User: The target is the acetolactate synthase small subunit: MRHIISILVMNEFGVLSRVVGLFSGRGFNIESLNVAETTDPSVSRMTIVSGGDEKILEQITKQLNKLVPVIKVYDFTDEAHIERELAMVKVSATADNRAEILRIIDIFRAKVIDVSPASYTVEVTGDEDKLEAMLELLRPFGIKEIVRTGRIAMARSPKTARSARTRTKKKNTGG

The starting nanobody, numbered sequentially along its chain, is: EVQLVESGGGVVQPGGSLRLSCVASRIDVGKTAMAWYRQTPGNQRDWLATIVSERLPAYADSVKGRFTVSRDNAKNTVYLQMNSLRPEDTALYYCRDFNDDYWGQGTLVTVSS

A model of the two together, with the target as the first chain:
């Protein structure tokens, strides 16, 4: 099961290594990691996406909360959240396929950020499904390089019952 | 205020067919990457199909050859034609605008003998 864990930490020497060590030491494969300062430059947020057993994640969470620099641990796995990732994709471009590549870019609201005689470099922002859908459509042209930030996530604002969309009748079926 | 309204779900026997519709407002389905998903109880929503243009549909392996995504730009509607339905296709089906986090309410498809 994939987990999305958000951790607020004080910016102290070695804190990143200690956090990552708790995951790797228990056999959790970190699929992505993002770290950046918050509005307070002494505090950073880490977003870790990792697969693993929920029981073992509980142990990791307990150990994280024991670290003095760790302020708060959030598990967004089953919580309403907003997630985004930025990717830069270098795709092979020829005279025969340029128009089709540009149409895909436009439909996904992506941007060409570099051009050469043989390639376009494309910037796209979205969740995992959007990025993967765009990559699948670009793959037949030849993807030369991908650089990804990894996902970031934050809690979705609470909504009133009247603005809840598709969840109203079958909340007991949600995962 | 984007709204996506799915319809066309119902009860059908194995091997049967249904066509789902997703009517969009406040976005142009002809200029947006649109997708279909489904969700079974206790699971995350699964991607099924994406349509970018008439020439650029994409499908999950589980539905390839059985499902066809299409659109009608004049009606601002995306369709999912589902053929050769199986009991495992029983789910709540959603359409989505990939450029935003807008989802429809879903339409229930039940495949049972």
């Amino acid at each position: 099961m994939r987990h999305i864990i958000s951790i607020l930490v004080m910016n102290e020497f070695g804190v990143l290594s200690r956090v990552v060590g708790l995951f790797s030491g228990r056999g959790f494969n970190i699929e992505s990691l993002n770290v950046a300062e918050t509005t307070d430059p002494s505090v950073s947020r880490m977003t870790i996406v990792s697969g693993g057993d929920e029981k073992i994640l509980e142990q990791i969470t307990k150990q994280l909360n024991k670290l003095v620099p760790v302020i708060k641990v959030y598990d967004f796995t089953d919580e309403a959240h907003i997630e985004r990732e930025l990717a830069m994709v270098k795709v092979s471009a020829t005279a025969d396929n340029r128009a089709e590549i540009l149409r895909i870019i436009d439909i996904f609201r992506a941007k060409v950020i570099d051009v050469s005689p043989a390639s376009y470099t494309v910037e796209v922002t979205g969740d995992e499904d959007k990025l993967e859908a765009m990559l699948e459509l670009l793959r037949p042209f030849g993807i030369k390089e991908i650089v990804r930030t990894g996902r970031i996530a934050m809690a979705r604002s609470p909504k009133t019952a009247r603005s809840a969309r598709t969840r109203t009748k079958k909340k007991n079926t949600g995962g | 205020e984007v709204q996506l309204v799915e319809s066309g779900g119902g009860v059908v026997q194995p091997g049967g067919s249904l066509r789902l519709s997703c009517v969009a407002s406040r976005i142009d389905v002809g200029k947006t990457a649109m997708a279909w998903y489904r969700q079974t109880p206790g699971n995350q929503r699964d991607w099924l199909a994406t349509i970018v243009s008439e020439r650029l549909p994409a499908y999950a392996d589980s539905v390839k050859g059985r499902f066809t995504v299409s659109r009608d730009n004049a009606k601002n509607t995306v369709y999912l034609q589902m053929n050769s339905l199986r009991p495992e296709d029983t789910a709540l089906y959603y359409c989505r605008d990939f450029n935003d986090d807008y989802w429809g309410q879903g339409t229930l498809v039940t495949v049972s003998s």

Expert: The structures here are models, so every binding effect is a prediction, not a measurement.

User: Does R55Y/R96A outperform the starting baseline?

Expert: No, it is predicted to underperform badly. In CDR2, R55Y removes a positive charge near the target's R103, but in CDR3, R96A removes a salt bridge to the target's D127. No reliable pose emerges. I suspect the lost bridge, though the mutations aren't separated.

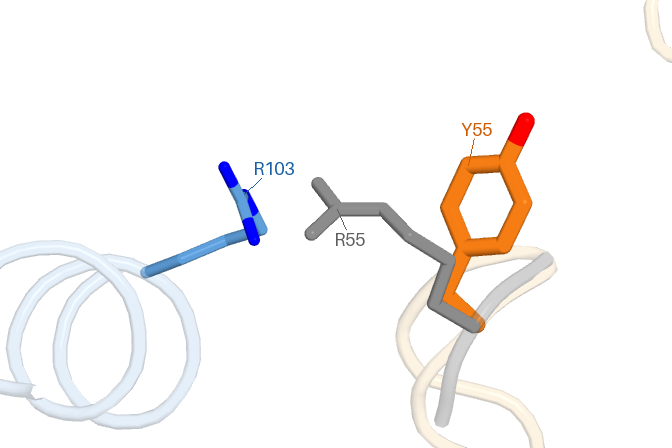
R55Y near R103, with the old side chain gray, the new one orange and target residues blue. Dashes in these pictures mark polar contacts in a single prediction; a bond that most other predictions lack is treated as absent in the text.

User: How does T32P/R96P look for binding?

Expert: Very poor; predicted binding deteriorates sharply. T32 in CDR1 only grazes the target's I107 and R109, while R96 again loses its charge. Prolines also restrict the backbone, so either mutation could account for the uncertain docking.

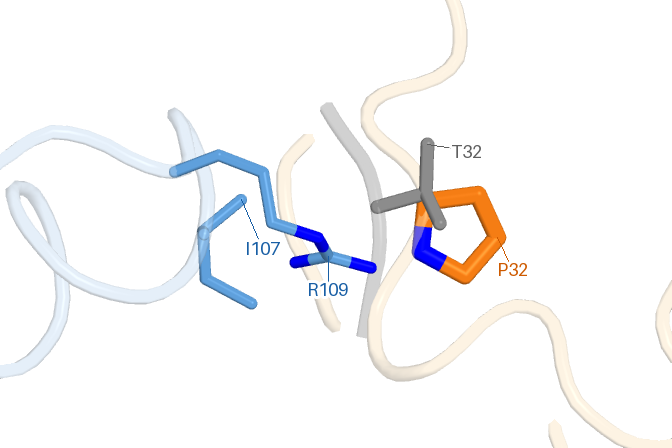
T32P by the target's I107 and R109, overlaid on the baseline pose.

User: My colleague thinks V52K binds more poorly than the baseline. Is that true?

Expert: Yes, far more poorly in the prediction. V52 in CDR2 rests against the target's I107, F108 and L137. Lysine finds no convincing fit, probably because burying a charge in that hydrophobic patch is costly.

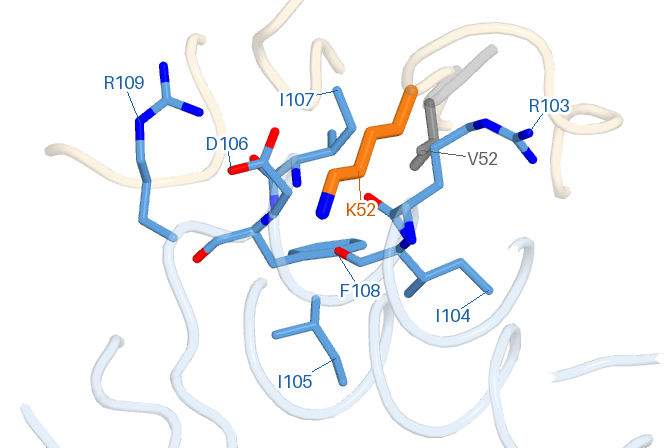
V52K beside target residues R103 to R109, overlaid on the baseline pose.

User: If N99Y were built, would it beat the baseline?

Expert: Probably not; it is expected to fall far short. N99 in CDR3 hydrogen-bonds to the target's I107 backbone and K130, and lies against F108 and R109. A bulky ring probably cannot reproduce that compact polar fit, and the modelled complex becomes unreliable.

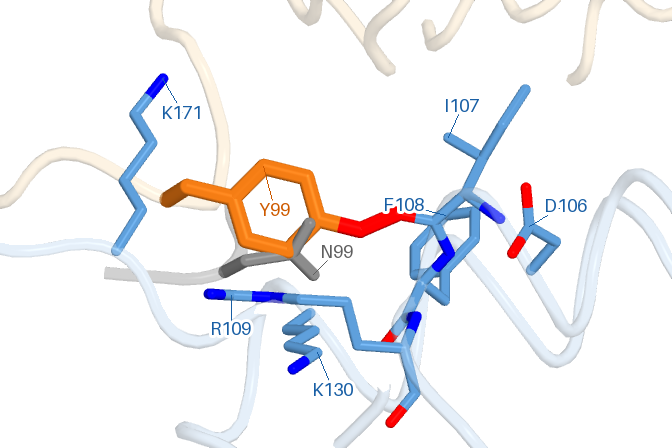
N99Y with target residues D106 to R109, K130 and K171.

User: Describe the predicted binding consequence of F98M.

Expert: Improvement. Both side chains at this CDR3 position contact the target's D129, K130 and A133, but the pose shifts. Flexible methionine may settle against that helix more easily than a rigid ring. F98M joins the baseline.

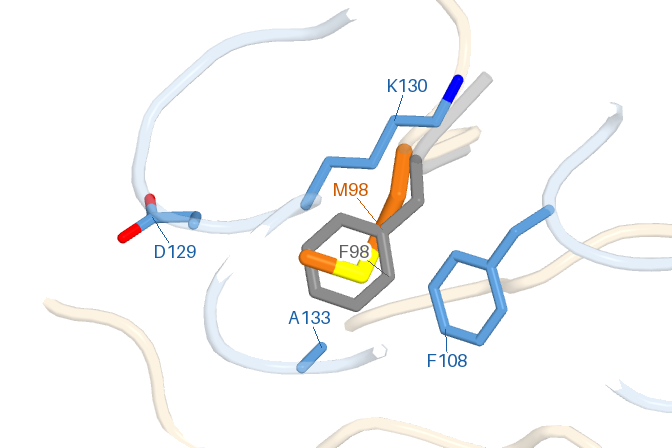
F98M with the target's F108, D129, K130 and A133.

User: Does A33H/D101Y outperform that baseline?

Expert: No, it underperforms heavily, with no dependable pose predicted. A33 in CDR1 sits against the target's F108, where histidine may be too large. D101 in CDR3 forms salt bridges with the target's R84 and R156, which tyrosine cannot replace. Either could be responsible.

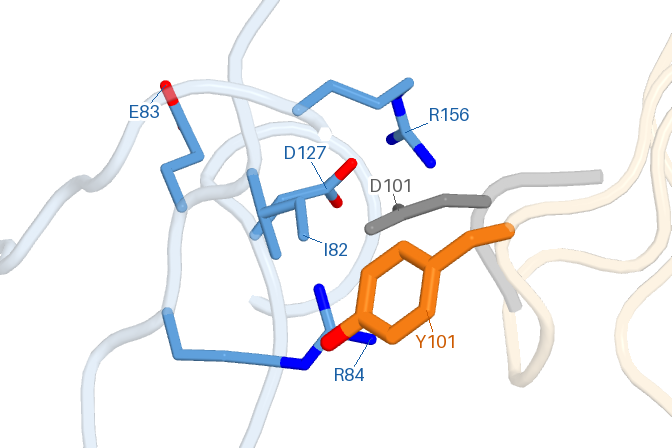
D101Y near the target's R84, D127 and R156, overlaid on the baseline pose.

User: How does G30A look?

Expert: Unremarkable, with predicted binding about unchanged. G30 in CDR1 has no lasting contact, and alanine merely brushes the target's I107. Elsewhere, the binder's T50, L56 and A58 pick up the target's A133, E100 and L137 respectively, without evident benefit. The baseline keeps glycine.

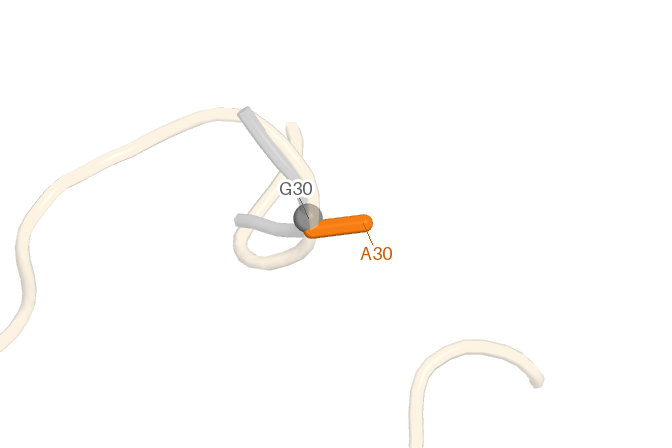
G30A, with no target residue close enough to draw.

User: My colleague expects A33R/D97N to bind more poorly. What's your opinion?

Expert: The prediction agrees, by a wide margin. Arginine puts a long, charged side chain where alanine meets the target's F108, and no clear pose results. Crowding is plausible, but D97 in CDR3, despite lacking a steady target contact, might support the loop's shape.

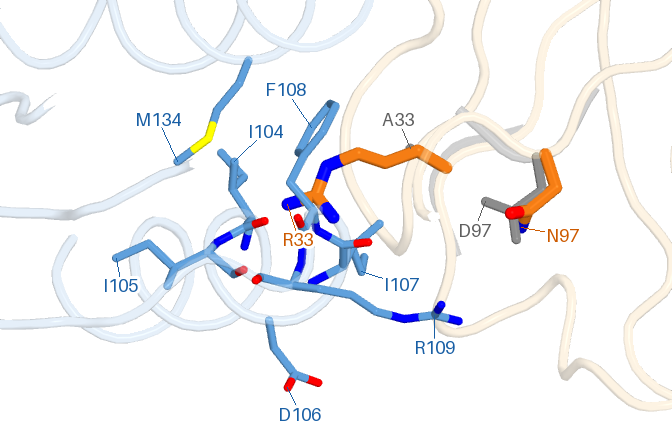
A33R/D97N with target residues I104 to R109 and M134, overlaid on the baseline pose.

User: Would R55Q beat the baseline if built?

Expert: Probably not; they are predicted to be even. In this baseline, neither arginine nor glutamine holds a consistent target contact. That tolerance points toward R96A as the trouble in the first mutant, although glutamine is not tyrosine. R55 stays.

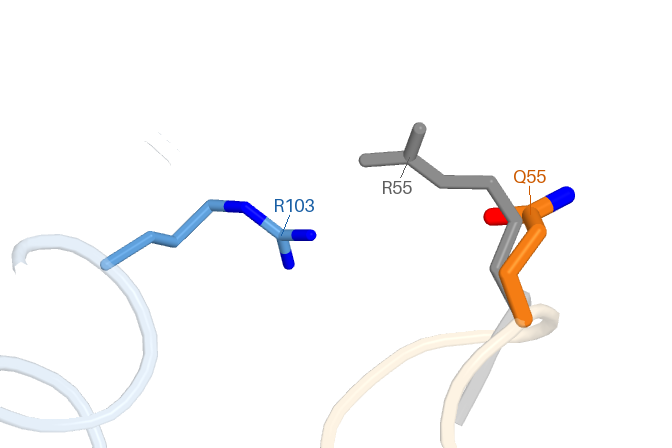
R55Q near the target's R103.

User: What is the predicted consequence of R55W/N99W?

Expert: Decline. It is steep, and the binder's placement becomes uncertain. R55 has no steady partner to lose, whereas N99 gives up its hydrogen bonds to the target's I107 backbone and K130. Given N99Y, the ring at 99 is the likelier cause.

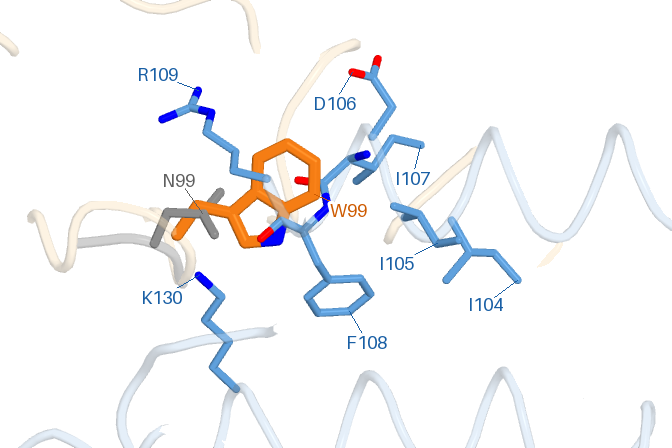
N99W with target residues I104 to R109 and K130, overlaid on the baseline pose.

User: Does A33P/L56F outperform the baseline?

Expert: Yes, it is predicted to, and both mutations carry forward. P33 keeps alanine's contact with the target's F108 and adds I107, so a compact nonpolar ring seems to suit this spot. In CDR2, L56 touches the target's I104 and L137, while F56 touches E100 and L137 in a shifted pose. This mutant alone can't divide the credit.

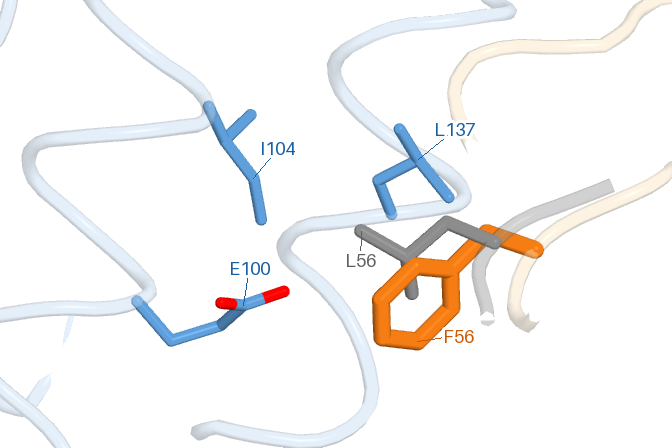
L56F with the target's E100, I104 and L137.

User: How does reverting with F56L look?

Expert: Unremarkable; predicted binding is about the same. The pose moves, and leucine retains neither of phenylalanine's contacts with the target's E100 and L137. Since losing them costs so little, P33 probably supplies most of the preceding gain. The baseline keeps F56.

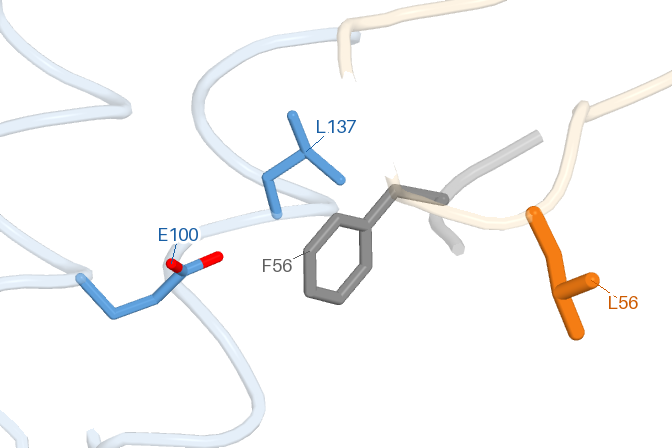
F56L with the target's E100 and L137.

User: Is my colleague right that D101F binds more poorly?

Expert: Yes, much more poorly by prediction, with no trustworthy pose. This isolates position 101. Aspartate lies near the target's like-charged D127, but its salt bridges to R84 and R156 apparently outweigh that repulsion. Phenylalanine, like tyrosine, adds bulk and forfeits them.

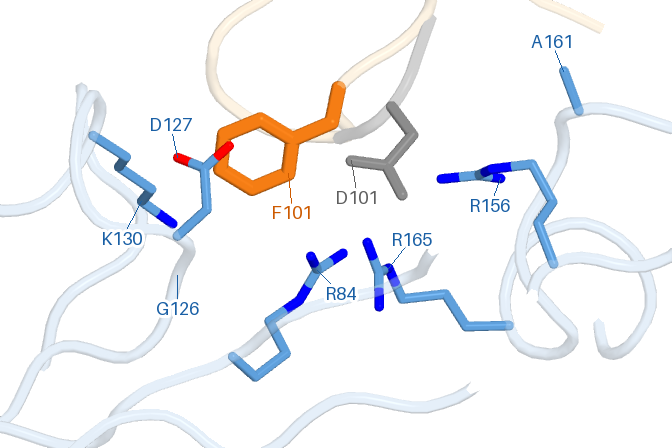
D101F near the target's R84, D127 and R156, overlaid on the baseline pose.

User: Assuming G30S/M98F were built, would it beat the baseline?

Expert: Probably not; it is expected to fall short. Neither G30 nor S30 steadily touches the target. In a shifted pose, F98 keeps methionine's contacts with the target's D129 and A133 and adds K130, so the contacts don't explain the decline. It fits the earlier preference for methionine, though serine may contribute.

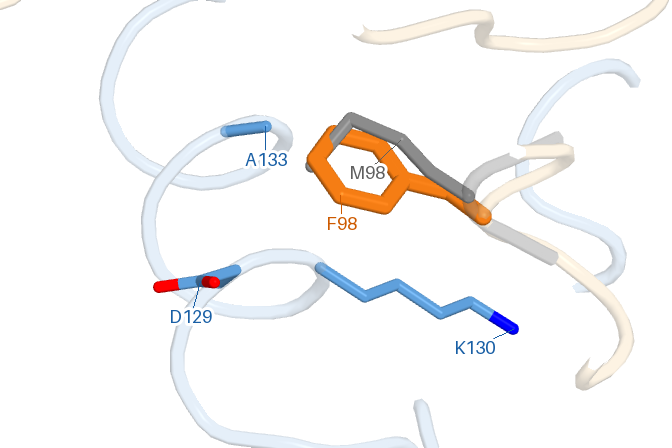
M98F with the target's D129, K130 and A133.

User: Give me a verdict on the predicted consequence of P57K/A58V.

Expert: Improvement. Neither original CDR2 residue has a stable contact. K57 now skims the target's L137, while the branched V58 nestles against E136 and L137. The pose shifts too: the binder's T50 meets A133, F56 reaches I104, and R55 forms a salt bridge with E100. Valine may fill a gap, and removing proline may free the loop, but neither is tested alone. Both carry forward.

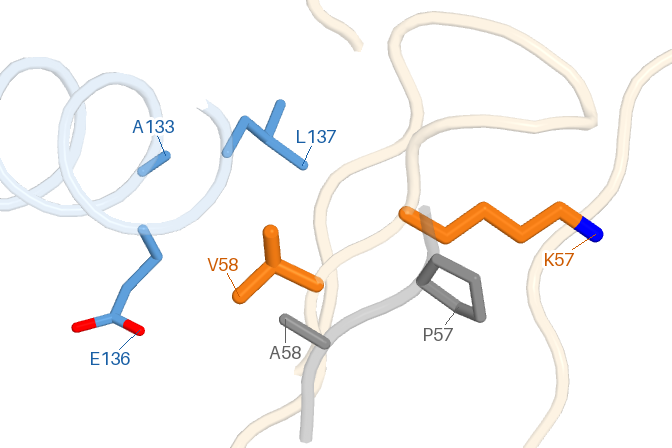
P57K/A58V with the target's A133, E136 and L137.

User: Which design is best overall?

Expert: A33P/L56F/P57K/A58V/F98M, which has a confidently modelled interface and is predicted to bind far better than the start: EVQLVESGGGVVQPGGSLRLSCVASRIDVGKTPMAWYRQTPGNQRDWLATIVSERFKVYADSVKGRFTVSRDNAKNTVYLQMNSLRPEDTALYYCRDMNDDYWGQGTLVTVSS

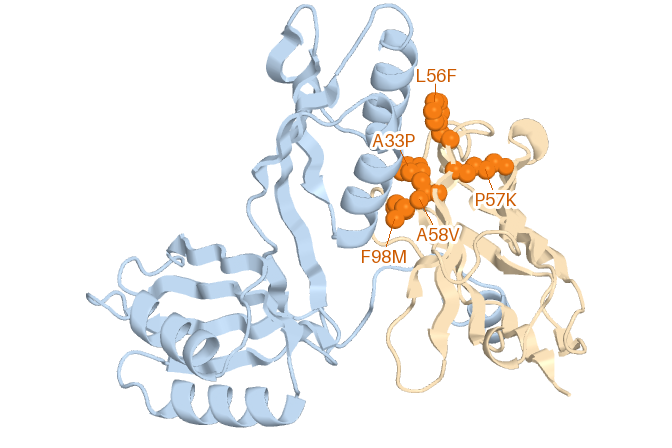
The final complex, with the target pale blue, the binder pale orange and the mutated side chains as orange spheres.

User: What does this target want from a binder?

Expert: The predictions favor nonpolar packing flanked by well-placed polar groups. The target's I107, F108 and L137 suit the binder's compact P33 and V52, with F56 and V58 extending the coverage. Flexible methionine is preferred to phenylalanine at binder position 98, against the target's D129 and A133.

Around that core, they favor keeping the small, hydrogen-bonding N99, the acidic D101 facing the target's R84 and R156, and probably the basic R96 facing D127. The final model also pairs the binder's R55 with E100, D100 with R109, Y37 with D129, and Q44 with the T77 backbone, though their individual worth there is untested.

Binder positions 30, 55 and 56 tolerate some substitutions. The predictions argue against lysine at 52 and aromatic rings at 99 or 101. Less certainly, since these changes only appear in pairs, they disfavor large polar side chains at 33 and losing arginine at 96.